A binder at this site must fit a surface where helices meet loops and where charged, polar and greasy side chains lie close together. It has to cover the greasy ones without leaving polar groups buried and unpaired. The target is a ketopantoate reductase family protein from Staphylococcus caprae, and the binder is a nanobody. All structures and binding effects here are computed, not measured.

Target sequence: MQKALSPIGGISISENLPGTKWAKLIINSAFSGMSAATGGTYGDVVDNDTGAKAALYAINEVINVGKSAGIEFVSLSVLDYKYFEEITNVEKQIDEMREMIKHSRSLEASMLQDLQKQRPTEIDYINGIVTKLGKENNVNTPVNDLIVEIVSDAQNQKTVPDFNESIEKFKSVVE

Starting nanobody: QVQLVESGGGLVQPGRSLRLSCAASGYTISDLSIAWYRQAPGKQRELVASIWDDFGIVYADSVKGRFTISRDNGKNTVYLQMNSLKPEDTAVYYCNVEGTDYWGQGTQVTVSS

Predicted complex (target, then binder):
């Protein structure tokens, strides 16, 4: 295969499947994770001020962990990771995040559907990858940590998180 | 190693339709963002459409309403349905795993009256 787009850094783009998978992990951790952790749709999450901040901070945590692990992130047509590399204007960055998911607002994450059906979720392979690698590289992931805690507890107890109850928990990690 | 093979190009008159296929092997496309690009002679390669699993279908403004991207995970294949073709759509069409250097070899689409 031949190089077609600009190379980034010292890694050939043709070898950078990890960067592509981690770009997808940004969205899965933030939106699928928050949907499962709150019991809400993607729209329910981003329309709540605390939920939106949590999702934004979860995005940033994934980027920071990936960089600490040597991941060369790539931009996708739906997601330019560079816009979320630093949290500089929360309200504007939340607006950009809402625009990104505008066509998926009614979507319930597959992990939320798993909880509703009392099935095991993929929490350990989505948010759990981020928290584990963050710990190994000394990168704090407080929002992703809480997502893992809530979803794992719900999975073990065969329950579905309550939106308002979960949102109250997330306030402690977005203030 | 991901390999992509495009097919379905050809010579057609304006207003007609073509369906391009991008068959992938070596990896399951459900985990990937797949895009169609095109390159006309003397011009830069440009995005036509992309498809992502959860909420990502993107179209270039020039093709909105005329082209539809879709995928069949069972065949590990992405499609581009091109309706109401115009001479300006003449190009080599490539599929790509977004963010990587995995490209097909391209398929020629020529729209000529």
């Amino acid at each position: 295969m031949q190089k077609a787009l600009s190379p980034i850094g010292g890694i050939s783009i043709s070898e950078n499947l990890p960067g592509t998978k981690w770009a997808k992990l940004i969205i899965n951790s933030a939106f699928s994770g928050m949907s499962a952790a709150t019991g809400g749709t993607y729209g329910d999450v981003v329309d709540n001020d605390t939920g939106a901040k949590a999702a934004l901070y979860a995005i940033n945590e994934v980027i920071n962990v990936g960089k600490s692990a040597g991941i060369e992130f790539v931009s996708l047509s739906v997601l330019d990771y560079k816009y979320f590399e630093e949290i500089t204007n929360v309200e504007k960055q939340i607006d950009e995040m809402r625009e990104m998911i505008k066509h998926s607002r009614s979507l319930e994450a597959s992990m939320l559907q798993d909880l509703q059906k009392q099935r095991p979720t993929e929490i350990d392979y989505i948010n759990g990858i981020v928290t584990k690698l963050g710990k190994e590289n000394n990168v704090n992931t407080p929002v992703n940590d809480l997502i893992v805690e809530i979803v794992s507890d719900a999975q073990n107890q065969k329950t579905v998180p309550d939106f308002n109850e979960s949102i109250e928990k997330f306030k402690s990690v977005v203030e | 190693q991901v390999q992509l093979v495009e097919s379905g190009g050809g010579l057609v008159q304006p207003g007609r339709s073509l369906r391009l296929s991008c068959a992938a092997s070596g990896y399951t496309i459900s985990d990937l963002s797949i895009a169609w690009y095109r390159q006309a002679p003397g011009k830069q390669r440009e995005l036509v459409a992309s498809i992502w699993d959860d909420f990502g279908i993107v179209y270039a403004d020039s093709v909105k309403g005329r082209f539809t991207i879709s995928r069949d995970n069972g065949k590990n294949t992405v499609y581009l349905q091109m309706n109401s073709l115009k001479p300006e759509d003449t190009a080599v069409y490539y599929c790509n795993v977004e963010g990587t250097d995995y490209w097909g070899q391209g398929t020629q689409v020529t729209v000529s009256s």

Residues are numbered sequentially along each chain, not by an antibody scheme. Substitutions are always in the binder, and each round builds on the running best, initially the starting nanobody.

## Round 1

Would one anticipate the S33Y variant to bind the target less well than the running best? No, comparable binding is predicted.

In CDR1, serine and tyrosine both rest against target L76. The pose shifts, and binder D54 and T100 gain contacts while F55 and V58 lose some. The trade seems even, and S33 stays.

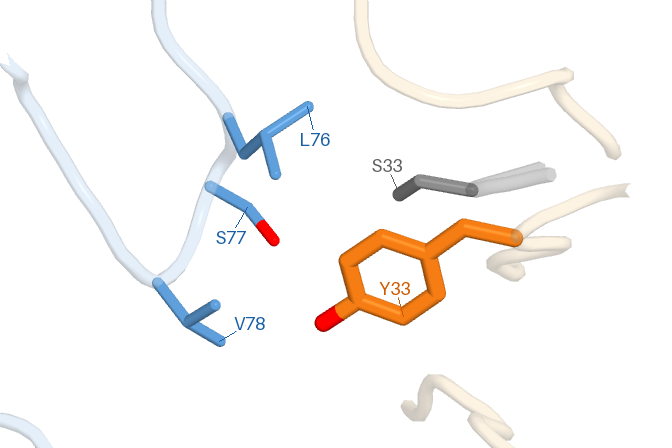
S33Y near target L76, S77 and V78, with the old side chain gray, the new one orange and target residues blue. Only one of the repeated predictions is pictured each time, with dashes for its possible hydrogen bonds; only those that persist from model to model count as bonds in the text.

## Round 2

Does pairing F55L with G56R tend to improve or spoil binding? It is predicted to spoil it.

In CDR2, F55 lies against target I27, Y42, I101 and S104, while G56 grazes target V78. The variant cannot be placed reliably and is dropped. Losing the ring or adding a long, charged side chain could each be responsible.

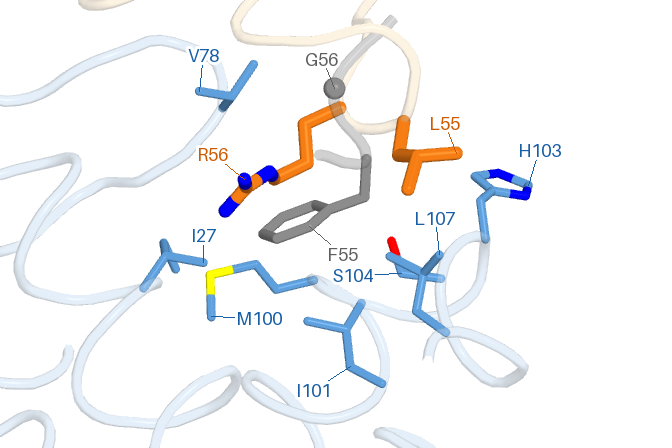
F55L and G56R among target I27, V78, I101 and S104.

## Round 3

Is the G99L variant worth pursuing for binding? No, it is expected to bind worse.

G99 in CDR3 only brushes target T20 and V74, yet leucine leaves the binding pose uncertain. The loop may need glycine's small size or backbone freedom, so glycine remains.

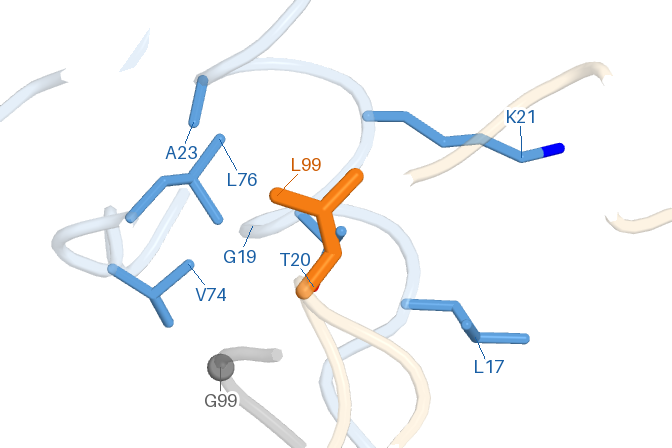
G99L laid onto the earlier design's pose, near target T20, V74 and L76.

## Round 4

Would the D31Y variant be preferred over the running best for engaging the target? No, neither is predicted to bind better.

Either side chain at this CDR1 position only skims target K24. Binder D53 gains a salt bridge to that lysine, while binder E98 loses a backbone hydrogen bond to target T20. D31 is kept.

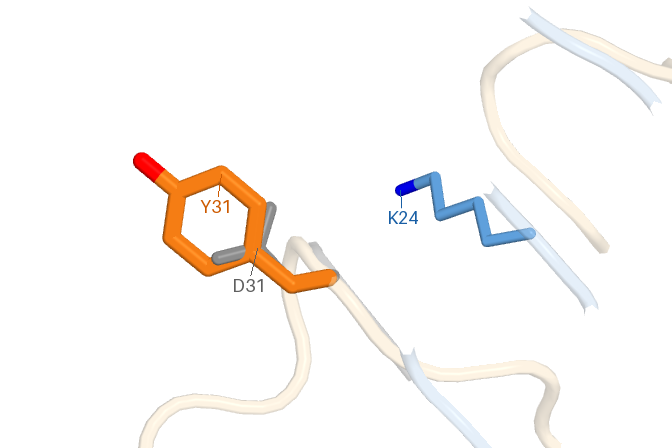
D31Y beside target K24.

## Round 5

Does Y27A together with V58T improve binding? No, the pair is computed to be roughly neutral.

In CDR1, alanine gives up tyrosine's hydrogen bond to target K21. In CDR2, valine's packing on target S77 becomes a faint touch of threonine on target V78. New contacts from binder W52 to target A23 and binder D53 to target K24 may compensate. Neither substitution is adopted.

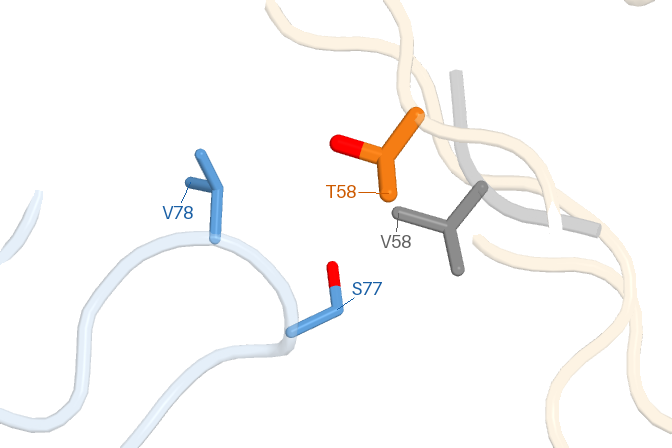
V58T beside target S77 and V78.

## Round 6

What happens to binding when the binder carries G56A? Modelled binding probably stays level.

The added methyl group in CDR2 settles against target V78, which glycine hardly reaches. So small a hydrophobic contact apparently adds little, and the running best stands.

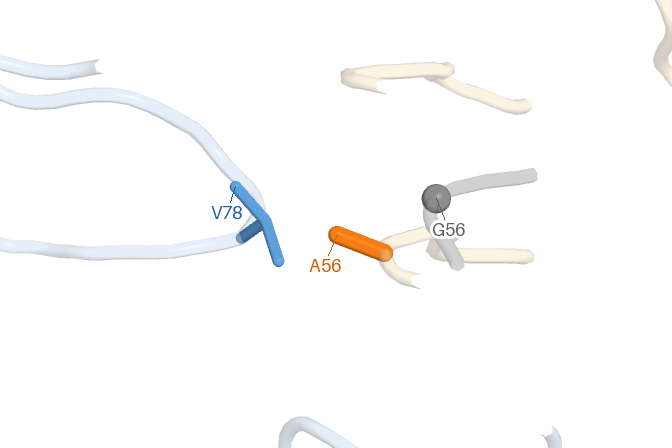
G56A next to target V78.

## Round 7

Should one expect the D54E variant to bind less well than the running best? No, similar binding is expected.

This CDR2 aspartate has no stable target contact. The longer glutamate just reaches target L107, which offers its charge no partner. D54 stays.

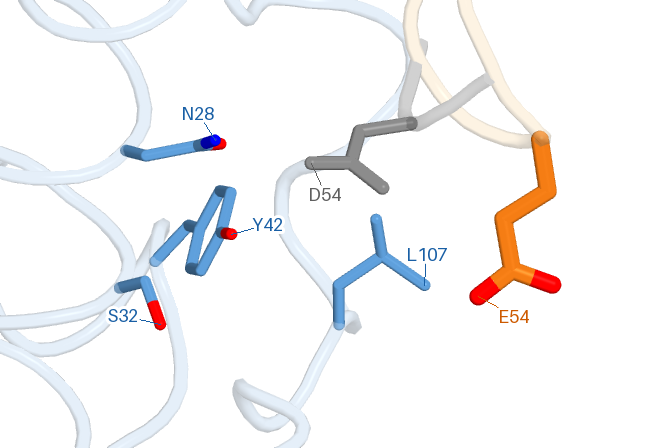
D54E near target N28, S32, Y42 and L107.

## Round 8

Do Y27E and D53E together tend to help or harm binding? They are predicted to help.

In CDR1, a salt bridge to target K21 replaces tyrosine's hydrogen bond. In CDR2, E53 forms a salt bridge with target K24, which the shorter aspartate only grazes. Binder D31 also pairs with K24 and W52 packs on target A23, although F55 and E98 each give up some contact. Matching acids to these lysines plausibly helps, but this round cannot divide the credit. The variant becomes the running best.

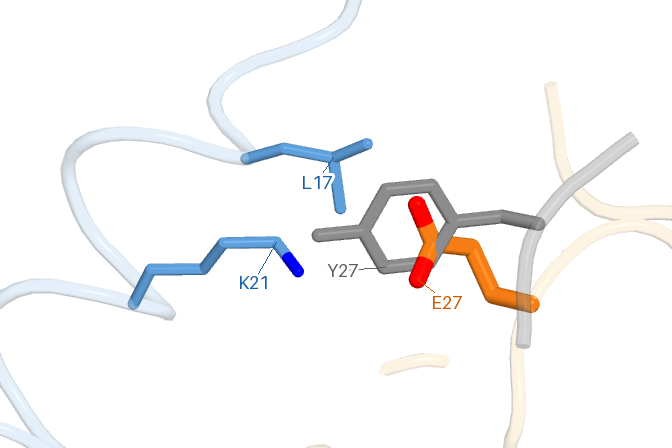
Y27E beside target L17 and K21.

## Round 9

Is the variant with W52F and T100N worth pursuing? Not for binding, which is predicted to be unchanged.

The smaller CDR2 ring keeps target K24, I27 and V78 but lets go of A23, L76 and L79. In CDR3, where threonine makes only glancing contacts, asparagine hydrogen-bonds to the backbone of target I13 and packs on target S14. The pose shifts, gains and losses seem to cancel, and the pair is set aside.

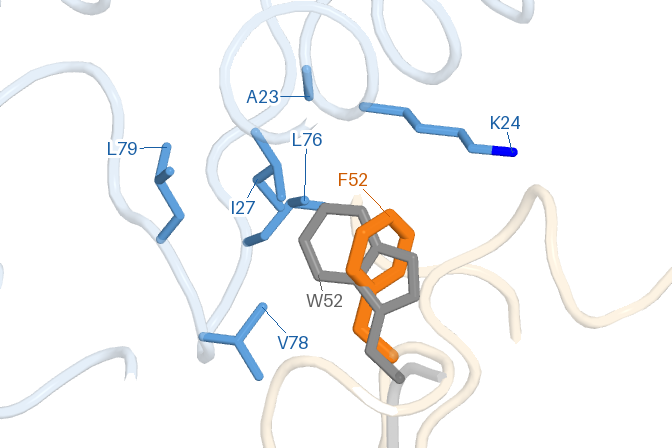
W52F among target A23, K24, I27, L76, V78 and L79.

## Round 10

Would a variant carrying S50I and E98A be preferred over the running best? No, the running best is predicted to bind far better.

E98 in CDR3 hydrogen-bonds to both the side chain and backbone of target S77, which S50 in CDR2 scarcely meets. The variant has no dependable pose and is discarded. Alanine cannot make glutamate's side-chain bonds, a likely cause, but crowding by isoleucine could also contribute.

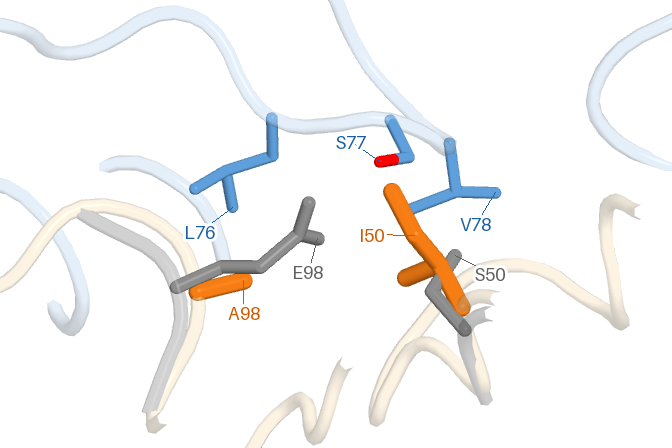
E98A and S50I laid onto the earlier design's pose, near target L76, S77 and V78.

## Round 11

Does G99V with T100Y improve binding? No, the pair makes predicted binding much worse.

Both original CDR3 residues lightly touch the target around N16 and T20. With larger side chains, no convincing pose emerges, and neither is kept. The result agrees with G99L in suggesting little room here, though tyrosine's share is unknown.

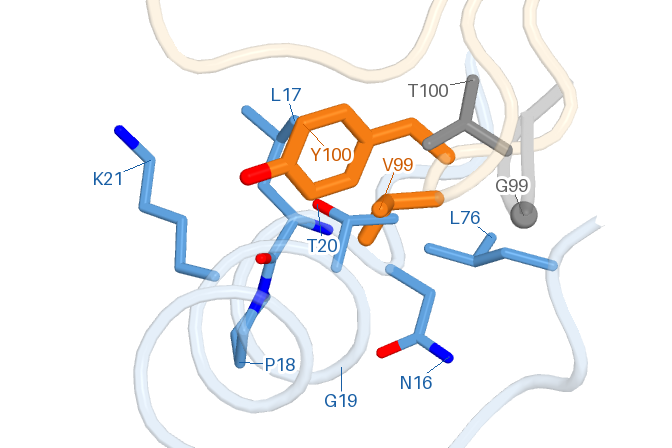
T100Y and G99V laid onto the earlier design's pose, near target N16, L17, T20 and L76.

## Round 12

What happens to binding when the binder carries G56P? It is expected to stay about level.

Proline restricts the CDR2 backbone and exchanges glycine's slight contact with target V78 for packing on target H103. As the pose shifts, binder E98 and Y102 gain hydrogen bonds, but D31 loses its salt bridge and W52 some packing. The running best is unchanged.

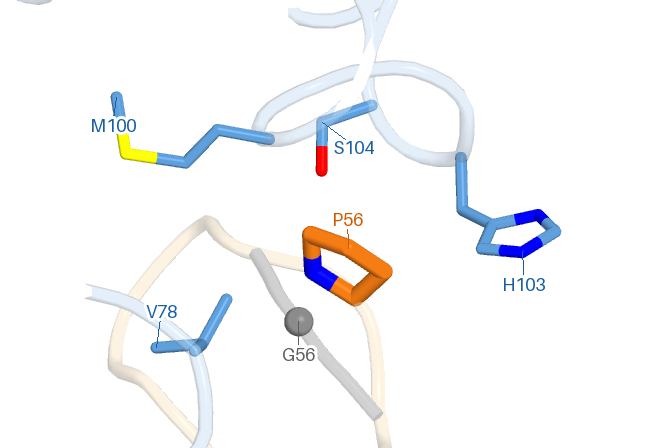
G56P near target V78, M100, H103 and S104.

## Round 13

Is the E27Y variant predicted to bind less well than the running best? No, comparable binding is expected.

Restoring the CDR1 tyrosine removes the salt bridge to target K21, leaving a faint contact with target L17. That bridge thus seems dispensable, which points to D53E as the likelier source of round 8's gain. With no advantage to reverting, E27 remains.

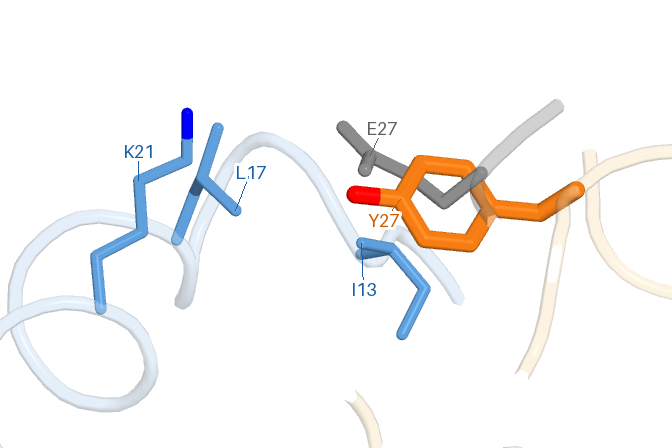
E27Y near target I13, L17 and K21.

## Round 14

Does combining S33V with G56P tend to improve or spoil binding? It is predicted to improve it.

In CDR1, serine hardly touches target L76, whereas valine packs on target K24, presumably along its hydrocarbon stem. The CDR2 proline leaves target V78 for H103 and S104. In the shifted pose, binder D54 hydrogen-bonds to target S32 and Y42, while D31 and W52 lose contacts as in round 12. Since G56P alone is neutral, valine appears necessary, either by itself or in concert with proline. Both are carried forward.

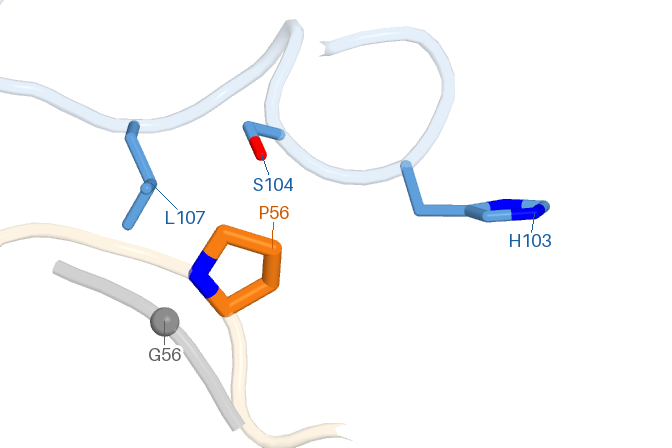
G56P near target H103, S104 and L107, with the old binder laid onto the new pose.

## Round 15

Is the W52G variant worth pursuing for binding? Yes, it is predicted to bind far better.

Tryptophan in CDR2 covers target K24, I27, L76 and V78, while glycine merely brushes K24. Yet new backbone hydrogen bonds link binder E53 to target K24 and N28, and binder D54 to N28. Removing the ring probably lets the loop settle closer to this helix, which phenylalanine may still be too bulky to allow. Binder F55 now covers the surface that tryptophan vacates. The substitution is kept.

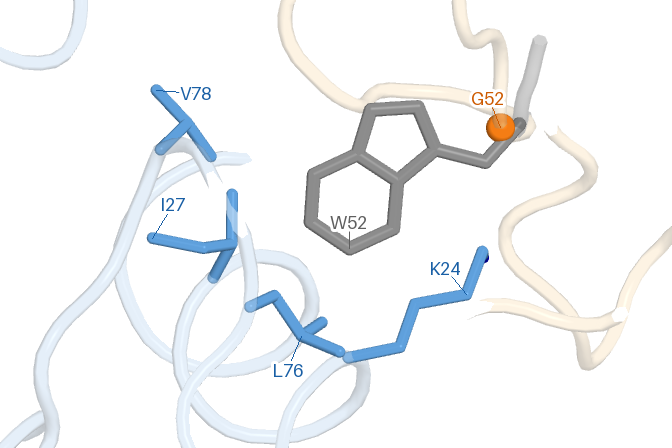
W52G near target K24, I27, L76 and V78.

## What the target wants

The best design overall carries Y27E, S33V, W52G, D53E and G56P, and its predicted binding is far better than the starting nanobody's.

Final nanobody: QVQLVESGGGLVQPGRSLRLSCAASGETISDLVIAWYRQAPGKQRELVASIGEDFPIVYADSVKGRFTISRDNGKNTVYLQMNSLKPEDTAVYYCNVEGTDYWGQGTQVTVSS

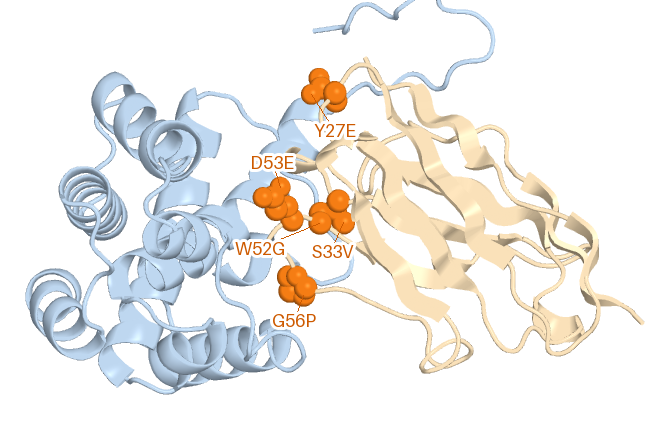
The final complex, with the target pale blue, the binder pale orange and side chains that differ from the start as orange spheres.

The predictions favor a CDR2 that lies close to the target, with glycine at binder position 52. Beside it, the acidic E53 and D54 build a hydrogen-bond network, partly through backbone atoms, with target K24, N28, S32, Y42 and S110. The aromatic F55 covers target I27, L76 and V78, and the compact V33, favored alongside P56, packs on target K24.

Elsewhere, binder E98 supplies hydrogen bonds to target S77, and Y102 rests on target I13, S14 and L17. The salt bridge from binder E27 to target K21 appears optional.

The predictions argue against a bulky ring at binder position 52 and against leucine or probably valine at 99. They also disfavor F55L with G56R, S50I with E98A, and G99V with T100Y, each judged only as a pair.